Nanobody edits against a Magnetospirillum cation transporter

The binder covers a largely hydrophobic surface formed by two helices and their adjoining loops. The target is a Magnetospirillum cation transporter, possibly just one domain of it, and the binder is a 118-residue nanobody. Every structure and outcome here is computed, and none rests on a binding measurement.

Target sequence: MDKVAALEVRHRISLAGSAEIAAAALAGLPGLVQVEGRGQRLDLAYDLRLVNLDSILTVVRLAGIQPKTSMLARLHRAWIRFTDDNALSSATDPGHGCCSRPPKGR

Starting nanobody: EVQLVESGGGLVQPGGSLRLSCAASDYTSSIFGMGWYRQAPGKGREFVAAIFFNGLTRYADSVKGRFTISRDNSKNTVYLQMNSLRAEDTAVYYCAALSRRNPSSLYWGQGTQVTVSS

Backbone model:
Amino acid sequence: MDKVAALEVRHRISLAGSAEIAAAALAGLPGLVQVEGRGQRLDLAYDLRLVNLDSILTVVRLAGIQPKTSMLARLHRAWIRFTDDNALSSATDPGHGCCSRPPKGR
Amino acid sequence: EVQLVESGGGLVQPGGSLRLSCAASDYTSSIFGMGWYRQAPGKGREFVAAIFFNGLTRYADSVKGRFTISRDNSKNTVYLQMNSLRAEDTAVYYCAALSRRNPSSLYWGQGTQVTVSS
Repeated sequence: MDKVAALEVRHRISLAGSAEIAAAALAGLPGLVQVEGRGQRLDLAYDLRLVNLDSILTVVRLAGIQPKTSMLARLHRAWIRFTDDNALSSATDPGHGCCSRPPKGR
Repeated sequence: EVQLVESGGGLVQPGGSLRLSCAASDYTSSIFGMGWYRQAPGKGREFVAAIFFNGLTRYADSVKGRFTISRDNSKNTVYLQMNSLRAEDTAVYYCAALSRRNPSSLYWGQGTQVTVSS
């Protein structure tokens, strides 16, 4: 069983530049499952065991593109980091946590 | 760890040319991309150019048509050819590298001074 594939997350982020160019810069980044850019919207699917949002944003910044700086965009990325961190923490349980769930959910 | 060695800075007259080099100590597929940033006195560090080893190149608008970034595939070395230099190009130029192994941050060189003055 490959635990790497079980940690795929999907998010959309807003950029202050061409998402098409950002997607081209990201091509071939390990852990990036899918990337698609349209205008200033970058759609991402990535494996948290291999890559995180900060790594993706570092590639985008090396291409000379910044994420949007609005309060809502910053809060959305903070929420993404928070939920990604929770998912990774749950999945790294030594007891083979590929199907771990919060104690109470719907 | 990636170590970056920069060279090629110096003093040049307006309209002149310089070629910067940056060699990365880590070889083969461990580097995803490299680029150049610069910092003028009293300013923040700004993007100049980048080359990604997937084939993409990028330039800041202020340097398009004058600067060319290129790569020697056999040496993990990136060059910045700077032509038609102007006084506003005066800055410390920093090489940056993105490693496949630790892609959450850039590695930085020590910087090389470029001064464009008559």

Numbering is sequential along each chain, not an antibody scheme. The target's first helix presents I21, A24 and A25, followed by a loop from A27 to P30. Its second presents D54, S55, T58, V59, R61, L62 and A63. Edits are always in the binder, and each trial is compared with the reference, the best design so far.

Problem: What does R58G+L98R+S105G do to the starting design?

Solution: Predicted affinity falls sharply. In the reference, CDR2's R58 lies against target I21 and A63, while CDR3's L98 covers target T58 and V59. The variant cannot be placed reliably. Removing one side chain and putting charge on a hydrophobic patch could each be costly, but the trial cannot separate them.

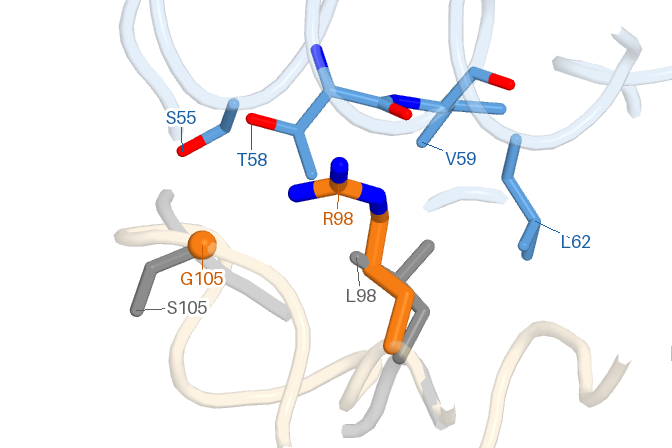
L98R and S105G, laid onto the earlier pose near target T58, V59 and L62, with old side chains gray, new ones orange and target residues blue. Only one of the repeated predictions is pictured each time, with dashes for its possible hydrogen bonds; some don't hold up in repeat predictions, and the text doesn't count them.

Problem: How does R58N fare on its own?

Solution: The calculation favors it, and it becomes the reference. Asparagine keeps the contact with target I21 and the hydrogen bond to the backbone of target A63. Binder F52 gains target V59, while binder A50 loosens from target L62. A compact, neutral hydrogen bonder may suit this nonpolar edge better than a long, charged arginine.

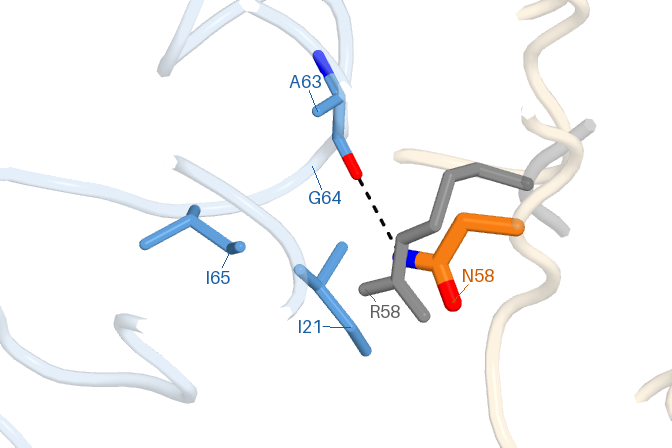
R58N beside target I21, A63 and G64.

Problem: What follows from A50T+L56Q+S104V+L106N?

Solution: Predicted affinity is much lower, and no dependable pose emerges. In the reference, CDR2's L56 covers target A24 and A25, and CDR3's L106 covers target T58 and L62. Polar amides plausibly suit these greasy spots poorly, though the other two edits may contribute.

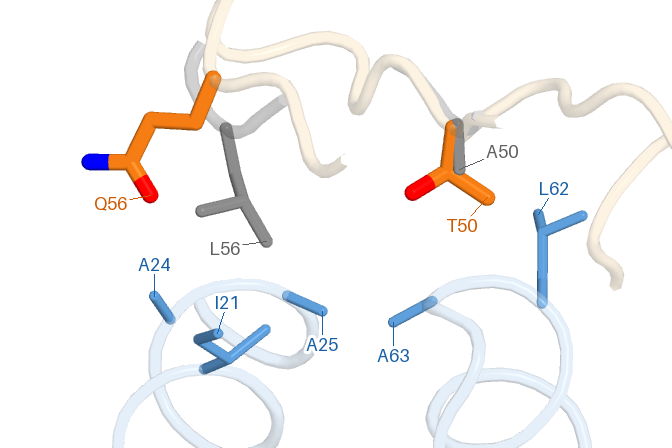
L56Q and A50T, laid onto the earlier pose near target A24, A25 and L62.

Problem: What is the effect of G33A+F52W+N58S+S105P?

Solution: The set is strongly disfavored by the calculation. CDR2's F52 normally bridges both target helices, touching A25, V59, L62 and A63. Tryptophan might crowd that space, and proline might distort CDR3, but the variant's pose is too uncertain to tell.

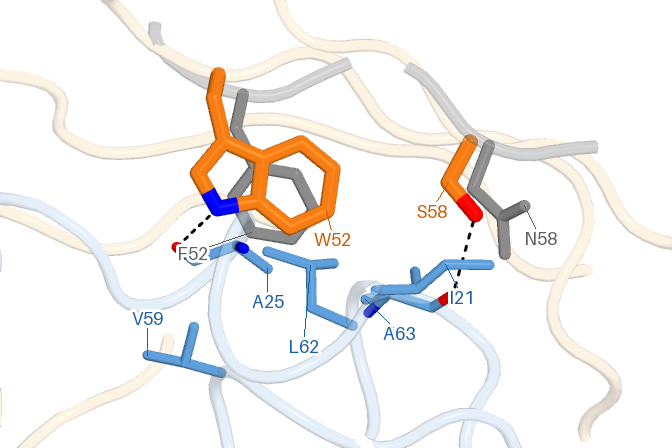
F52W and N58S near target I21, A25, V59 and L62.

Problem: How does F32K+F52K+L56F+S104A compare?

Solution: Predicted affinity decreases steeply, with no trustworthy placement. CDR1's F32 had covered target G28, L29 and V59, and binder F52 had spanned the helices. Exchanging both rings for lysines probably brings charge where nonpolar contact is needed. L56F and S104A cannot be judged in this company.

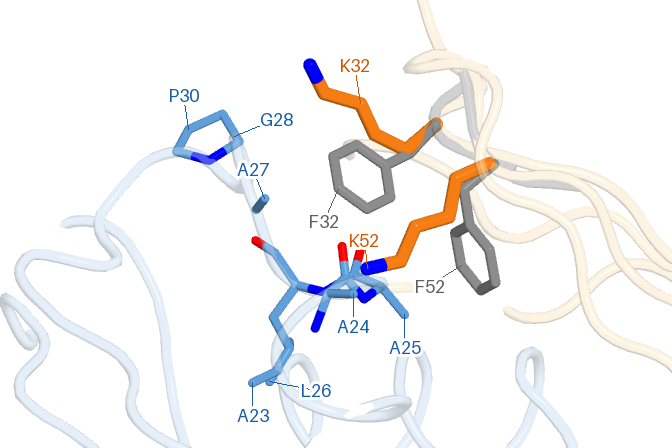
F52K and F32K, laid onto the earlier pose near target A24, A25 and G28.

Problem: What happens with L56V+N58Y+R100Q+L106R?

Solution: The calculation heavily disfavors it and settles on no clear pose. Binder R100 only grazed the target, so likelier causes are shorter reach toward target A24 and A25, a bulky ring replacing the hydrogen-bonding asparagine, or charge beside target R61 and L62.

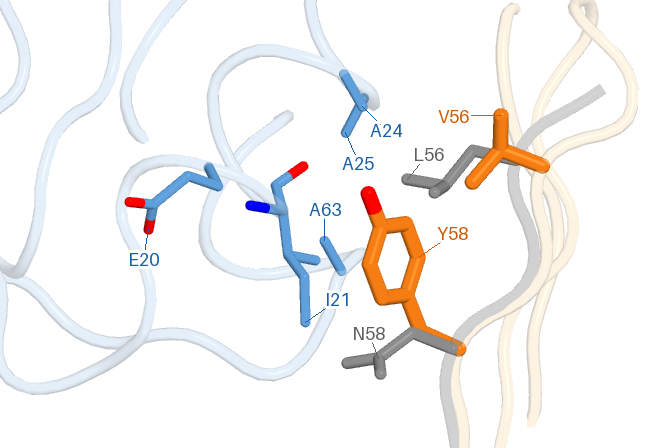
N58Y and L56V, laid onto the earlier pose near target I21, A24 and A63.

Problem: Where does F32L+G35A+A96G+L106F lead?

Solution: Predicted affinity is lower. Binder A35 now meets target L62, and binder F106 adds target R61 to its predecessor's contacts. However, binder L32 only brushes target L29, and binder N54 loses its hydrogen bond to the backbone of target A25. Gains on the second helix may not repay losses around the first helix and loop.

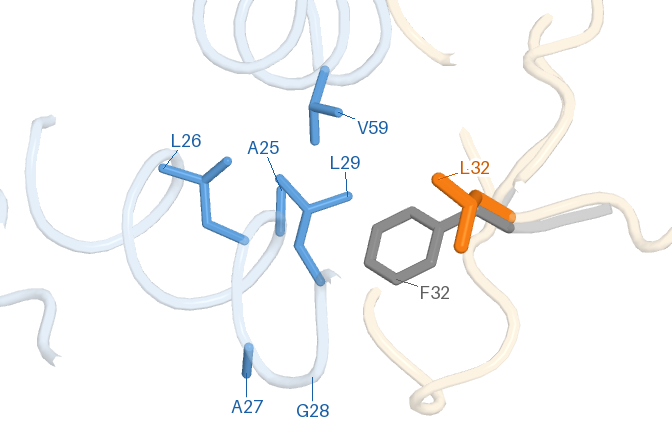
F32L beside target G28, L29 and V59.

Problem: What comes of A50V+L56W+A96H+S105I?

Solution: A large decrease in predicted affinity results. Binder V50, W56 and H96 all gain contact, the tryptophan reaching target I21 and A63. Yet binder N54 loses its hydrogen bonds to the backbone of target A24 and A25, and binder N58 leaves target I21. The combined bulk may push CDR2 out of register.

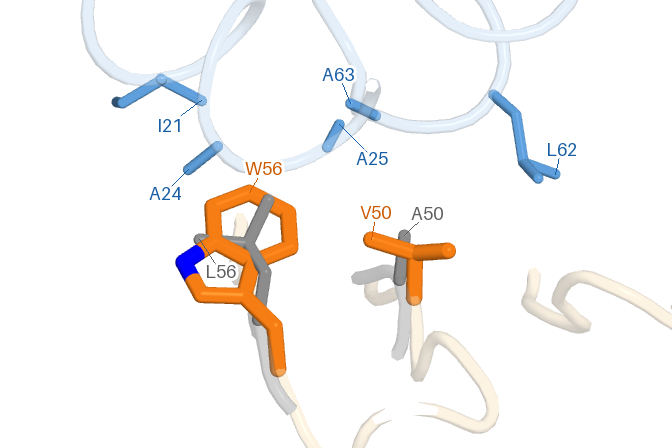
L56W and A50V near target I21, A24, A25 and L62.

Problem: What does M34I+L56F+L98V+L106M change?

Solution: Predicted affinity increases, and all four edits are carried forward. Binder F56 adds target I21 to A24 and A25, and binder M106 adds target R61 to T58 and L62. Binder V98 shifts from target T58 and V59 toward L62, while binder I34 stays marginal. Better hydrophobic fit on both helices, with binder N54's hydrogen bonds intact, is a plausible reason, though no edit is isolated.

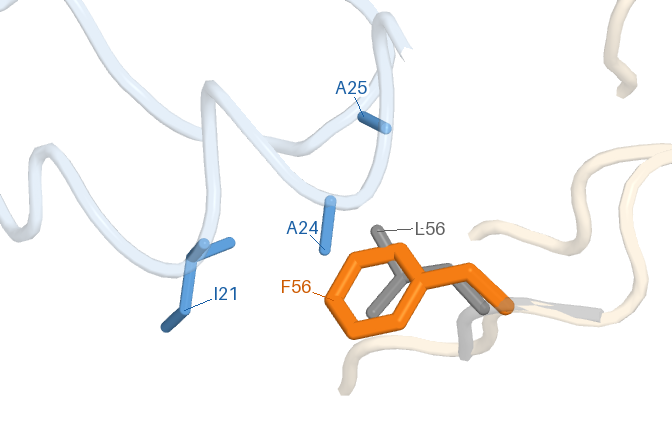
L56F against target I21, A24 and A25.

Problem: Does T28L in CDR1 make a difference?

Solution: Predicted affinity is essentially unchanged, so the reference stays. Neither threonine nor leucine makes lasting contact with the target here, which probably explains the indifference. Binder R100 slips off target P30 without evident cost.

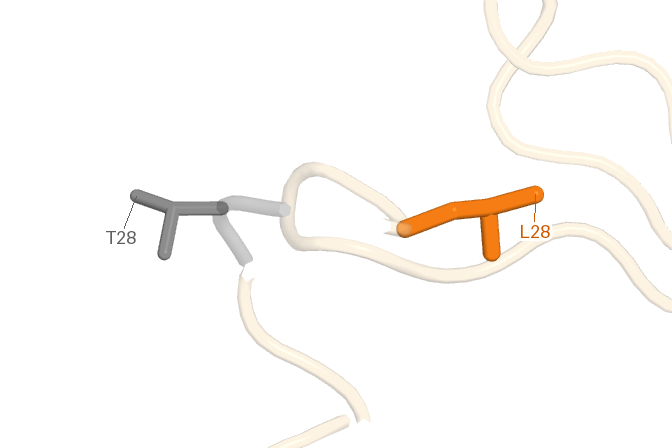
T28L, with the old binder laid onto the new pose and no target residue close enough to draw.

Problem: How is F32S+S104D+M106L judged?

Solution: It is disfavored by the calculation. Binder S32 gives up nearly all the ring's contacts with target L26, G28, L29 and V59, and binder L106 no longer reaches target R61. Binder D104 loses target S55 and sits against target D54, where like charges may repel. Any of these could account for the decline.

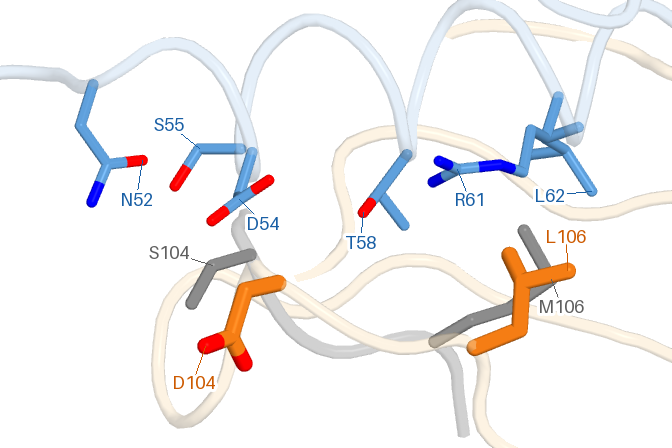
S104D and M106L near target D54, S55, R61 and L62.

Problem: What about F32L alone?

Solution: Predicted affinity holds about level, and the edit is not kept. Of the ring's four target contacts, leucine retains only L29. CDR2 appears to compensate, as binder A50, F52 and F53 gain target L62, V59 and G28 respectively. This position evidently need not be aromatic.

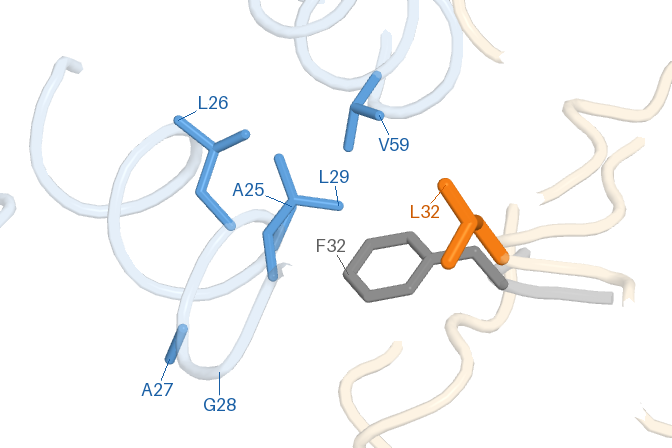
F32L near target L26, G28, L29 and V59.

Problem: How does CDR3 respond to S104T?

Solution: The calculation shows no real preference, leaving the reference in place. Threonine loses contact with target D54 and a hydrogen bond to target S55, but keeps the one to target T58. That bond uses the binder's backbone, so it may depend little on the side chain.

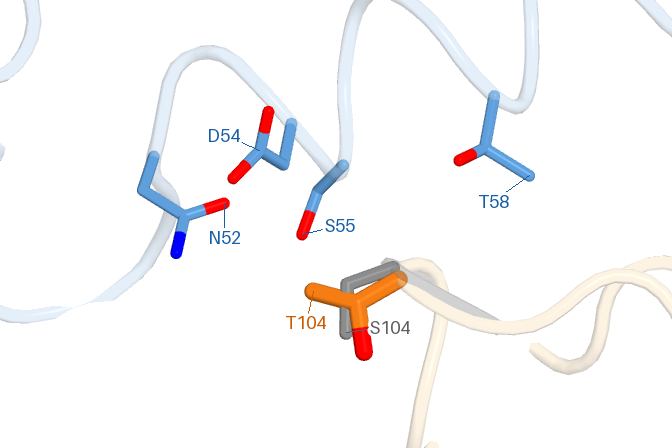
S104T near target D54, S55 and T58.

Problem: What is the result of I31F+F32L+S105Y?

Solution: Predicted affinity is higher, making this the reference. Binder L32 touches target L29 and V59, and CDR2 gains the same contacts as with F32L alone. Since that edit was neutral, the benefit presumably involves I31F, S105Y or the combination. The contacts do not explain it: binder F31 has no persistent partner, and binder Y105 only skims target T58.

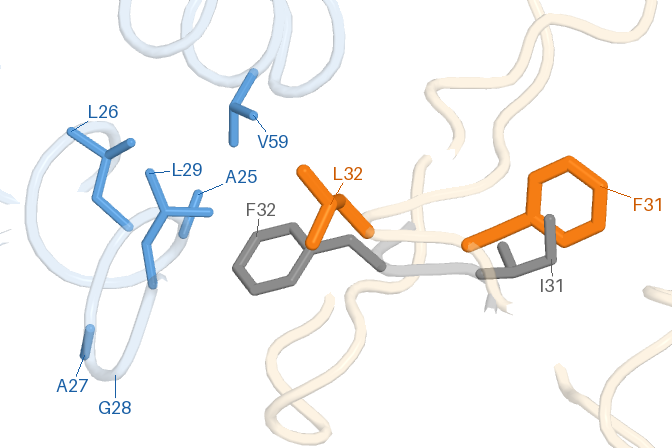
F32L and I31F, shown with target G28, L29 and V59.

Problem: What does F53L+V98Y+Y105H bring?

Solution: Predicted affinity drops far below the reference. Binder L53 abandons target G28 and L29, which the ring had covered. Binder Y98 trades target L62 for L29 and V59, the very residues binder L32 now loses, suggesting that tyrosine displaces its neighbor. Binder H105 remains peripheral.

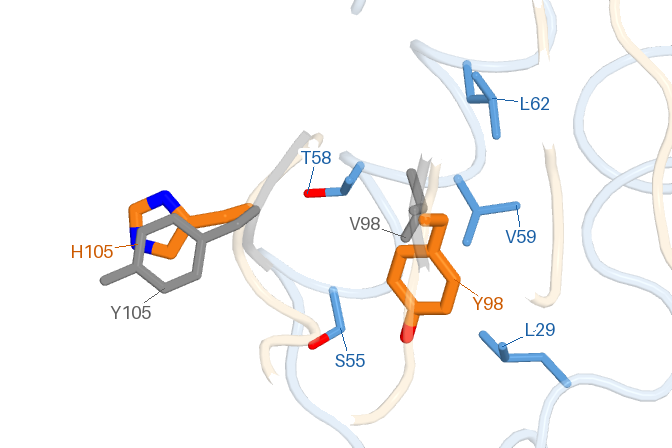
V98Y and Y105H near target L29, T58, V59 and L62.

Problem: What does S104M do?

Solution: Predicted affinity stays about the same, and the edit is not adopted. Methionine adds target N52 and S55 to the existing D54 contact and preserves the backbone hydrogen bond to target T58. Extra nonpolar contact on this polar rim seems to be worth little.

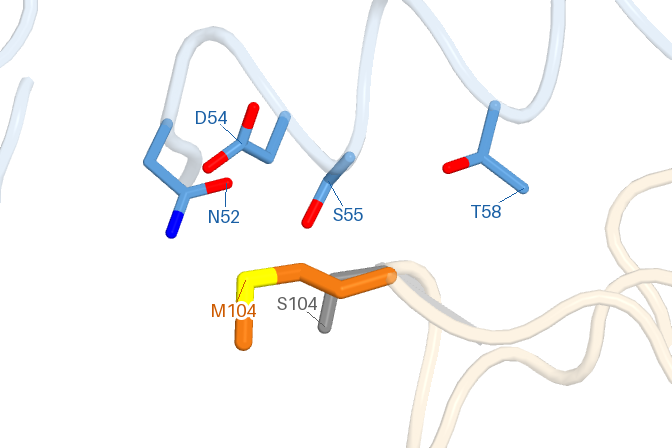
S104M beside target N52, D54, S55 and T58.

The best design overall carries I31F+F32L+M34I+L56F+R58N+L98V+S105Y+L106M. Its predicted affinity is far higher than that of the start, and its interface is modelled with confidence.

Final nanobody: EVQLVESGGGLVQPGGSLRLSCAASDYTSSFLGIGWYRQAPGKGREFVAAIFFNGFTNYADSVKGRFTISRDNSKNTVYLQMNSLRAEDTAVYYCAAVSRRNPSYMYWGQGTQVTVSS

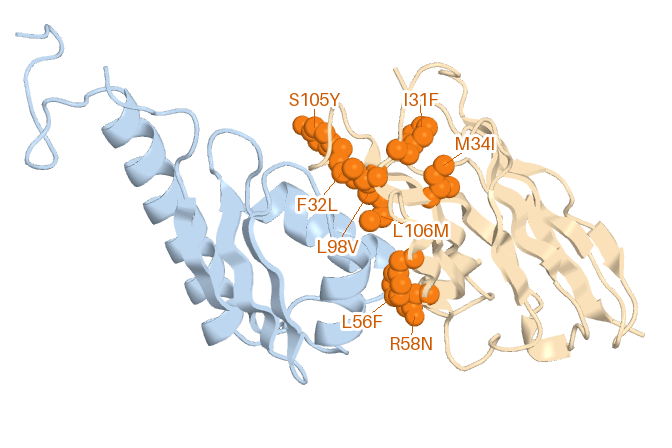
The whole final complex, with the target pale blue, the binder pale orange and side chains that differ from the start as orange spheres.

For this target, the predictions favor a well-fitted hydrophobic face. Binder F52 bridges the helices, F56 covers target I21, A24 and A25, and F53 and L32 cover the loop around target L29. A compact V98 and a flexible M106 lie over target T58 and L62, while framework F47 meets target A63 and G64.

The favored polar contacts are hydrogen bonds: binder N54 to the target backbone at A24, A25 and A27, binder N58 to that of A63, and binder Y37 to that of R61. Binder position 104 bonds to target T58 through its own backbone and accepts serine, threonine or methionine.

The predictions argue against charged or polar replacements at binder positions 32, 52, 56, 98 and 106, an acid beside target D54, and bulk that disturbs binder N54 or L32. These cautions come from combined edits, so they apply less surely to any one substitution.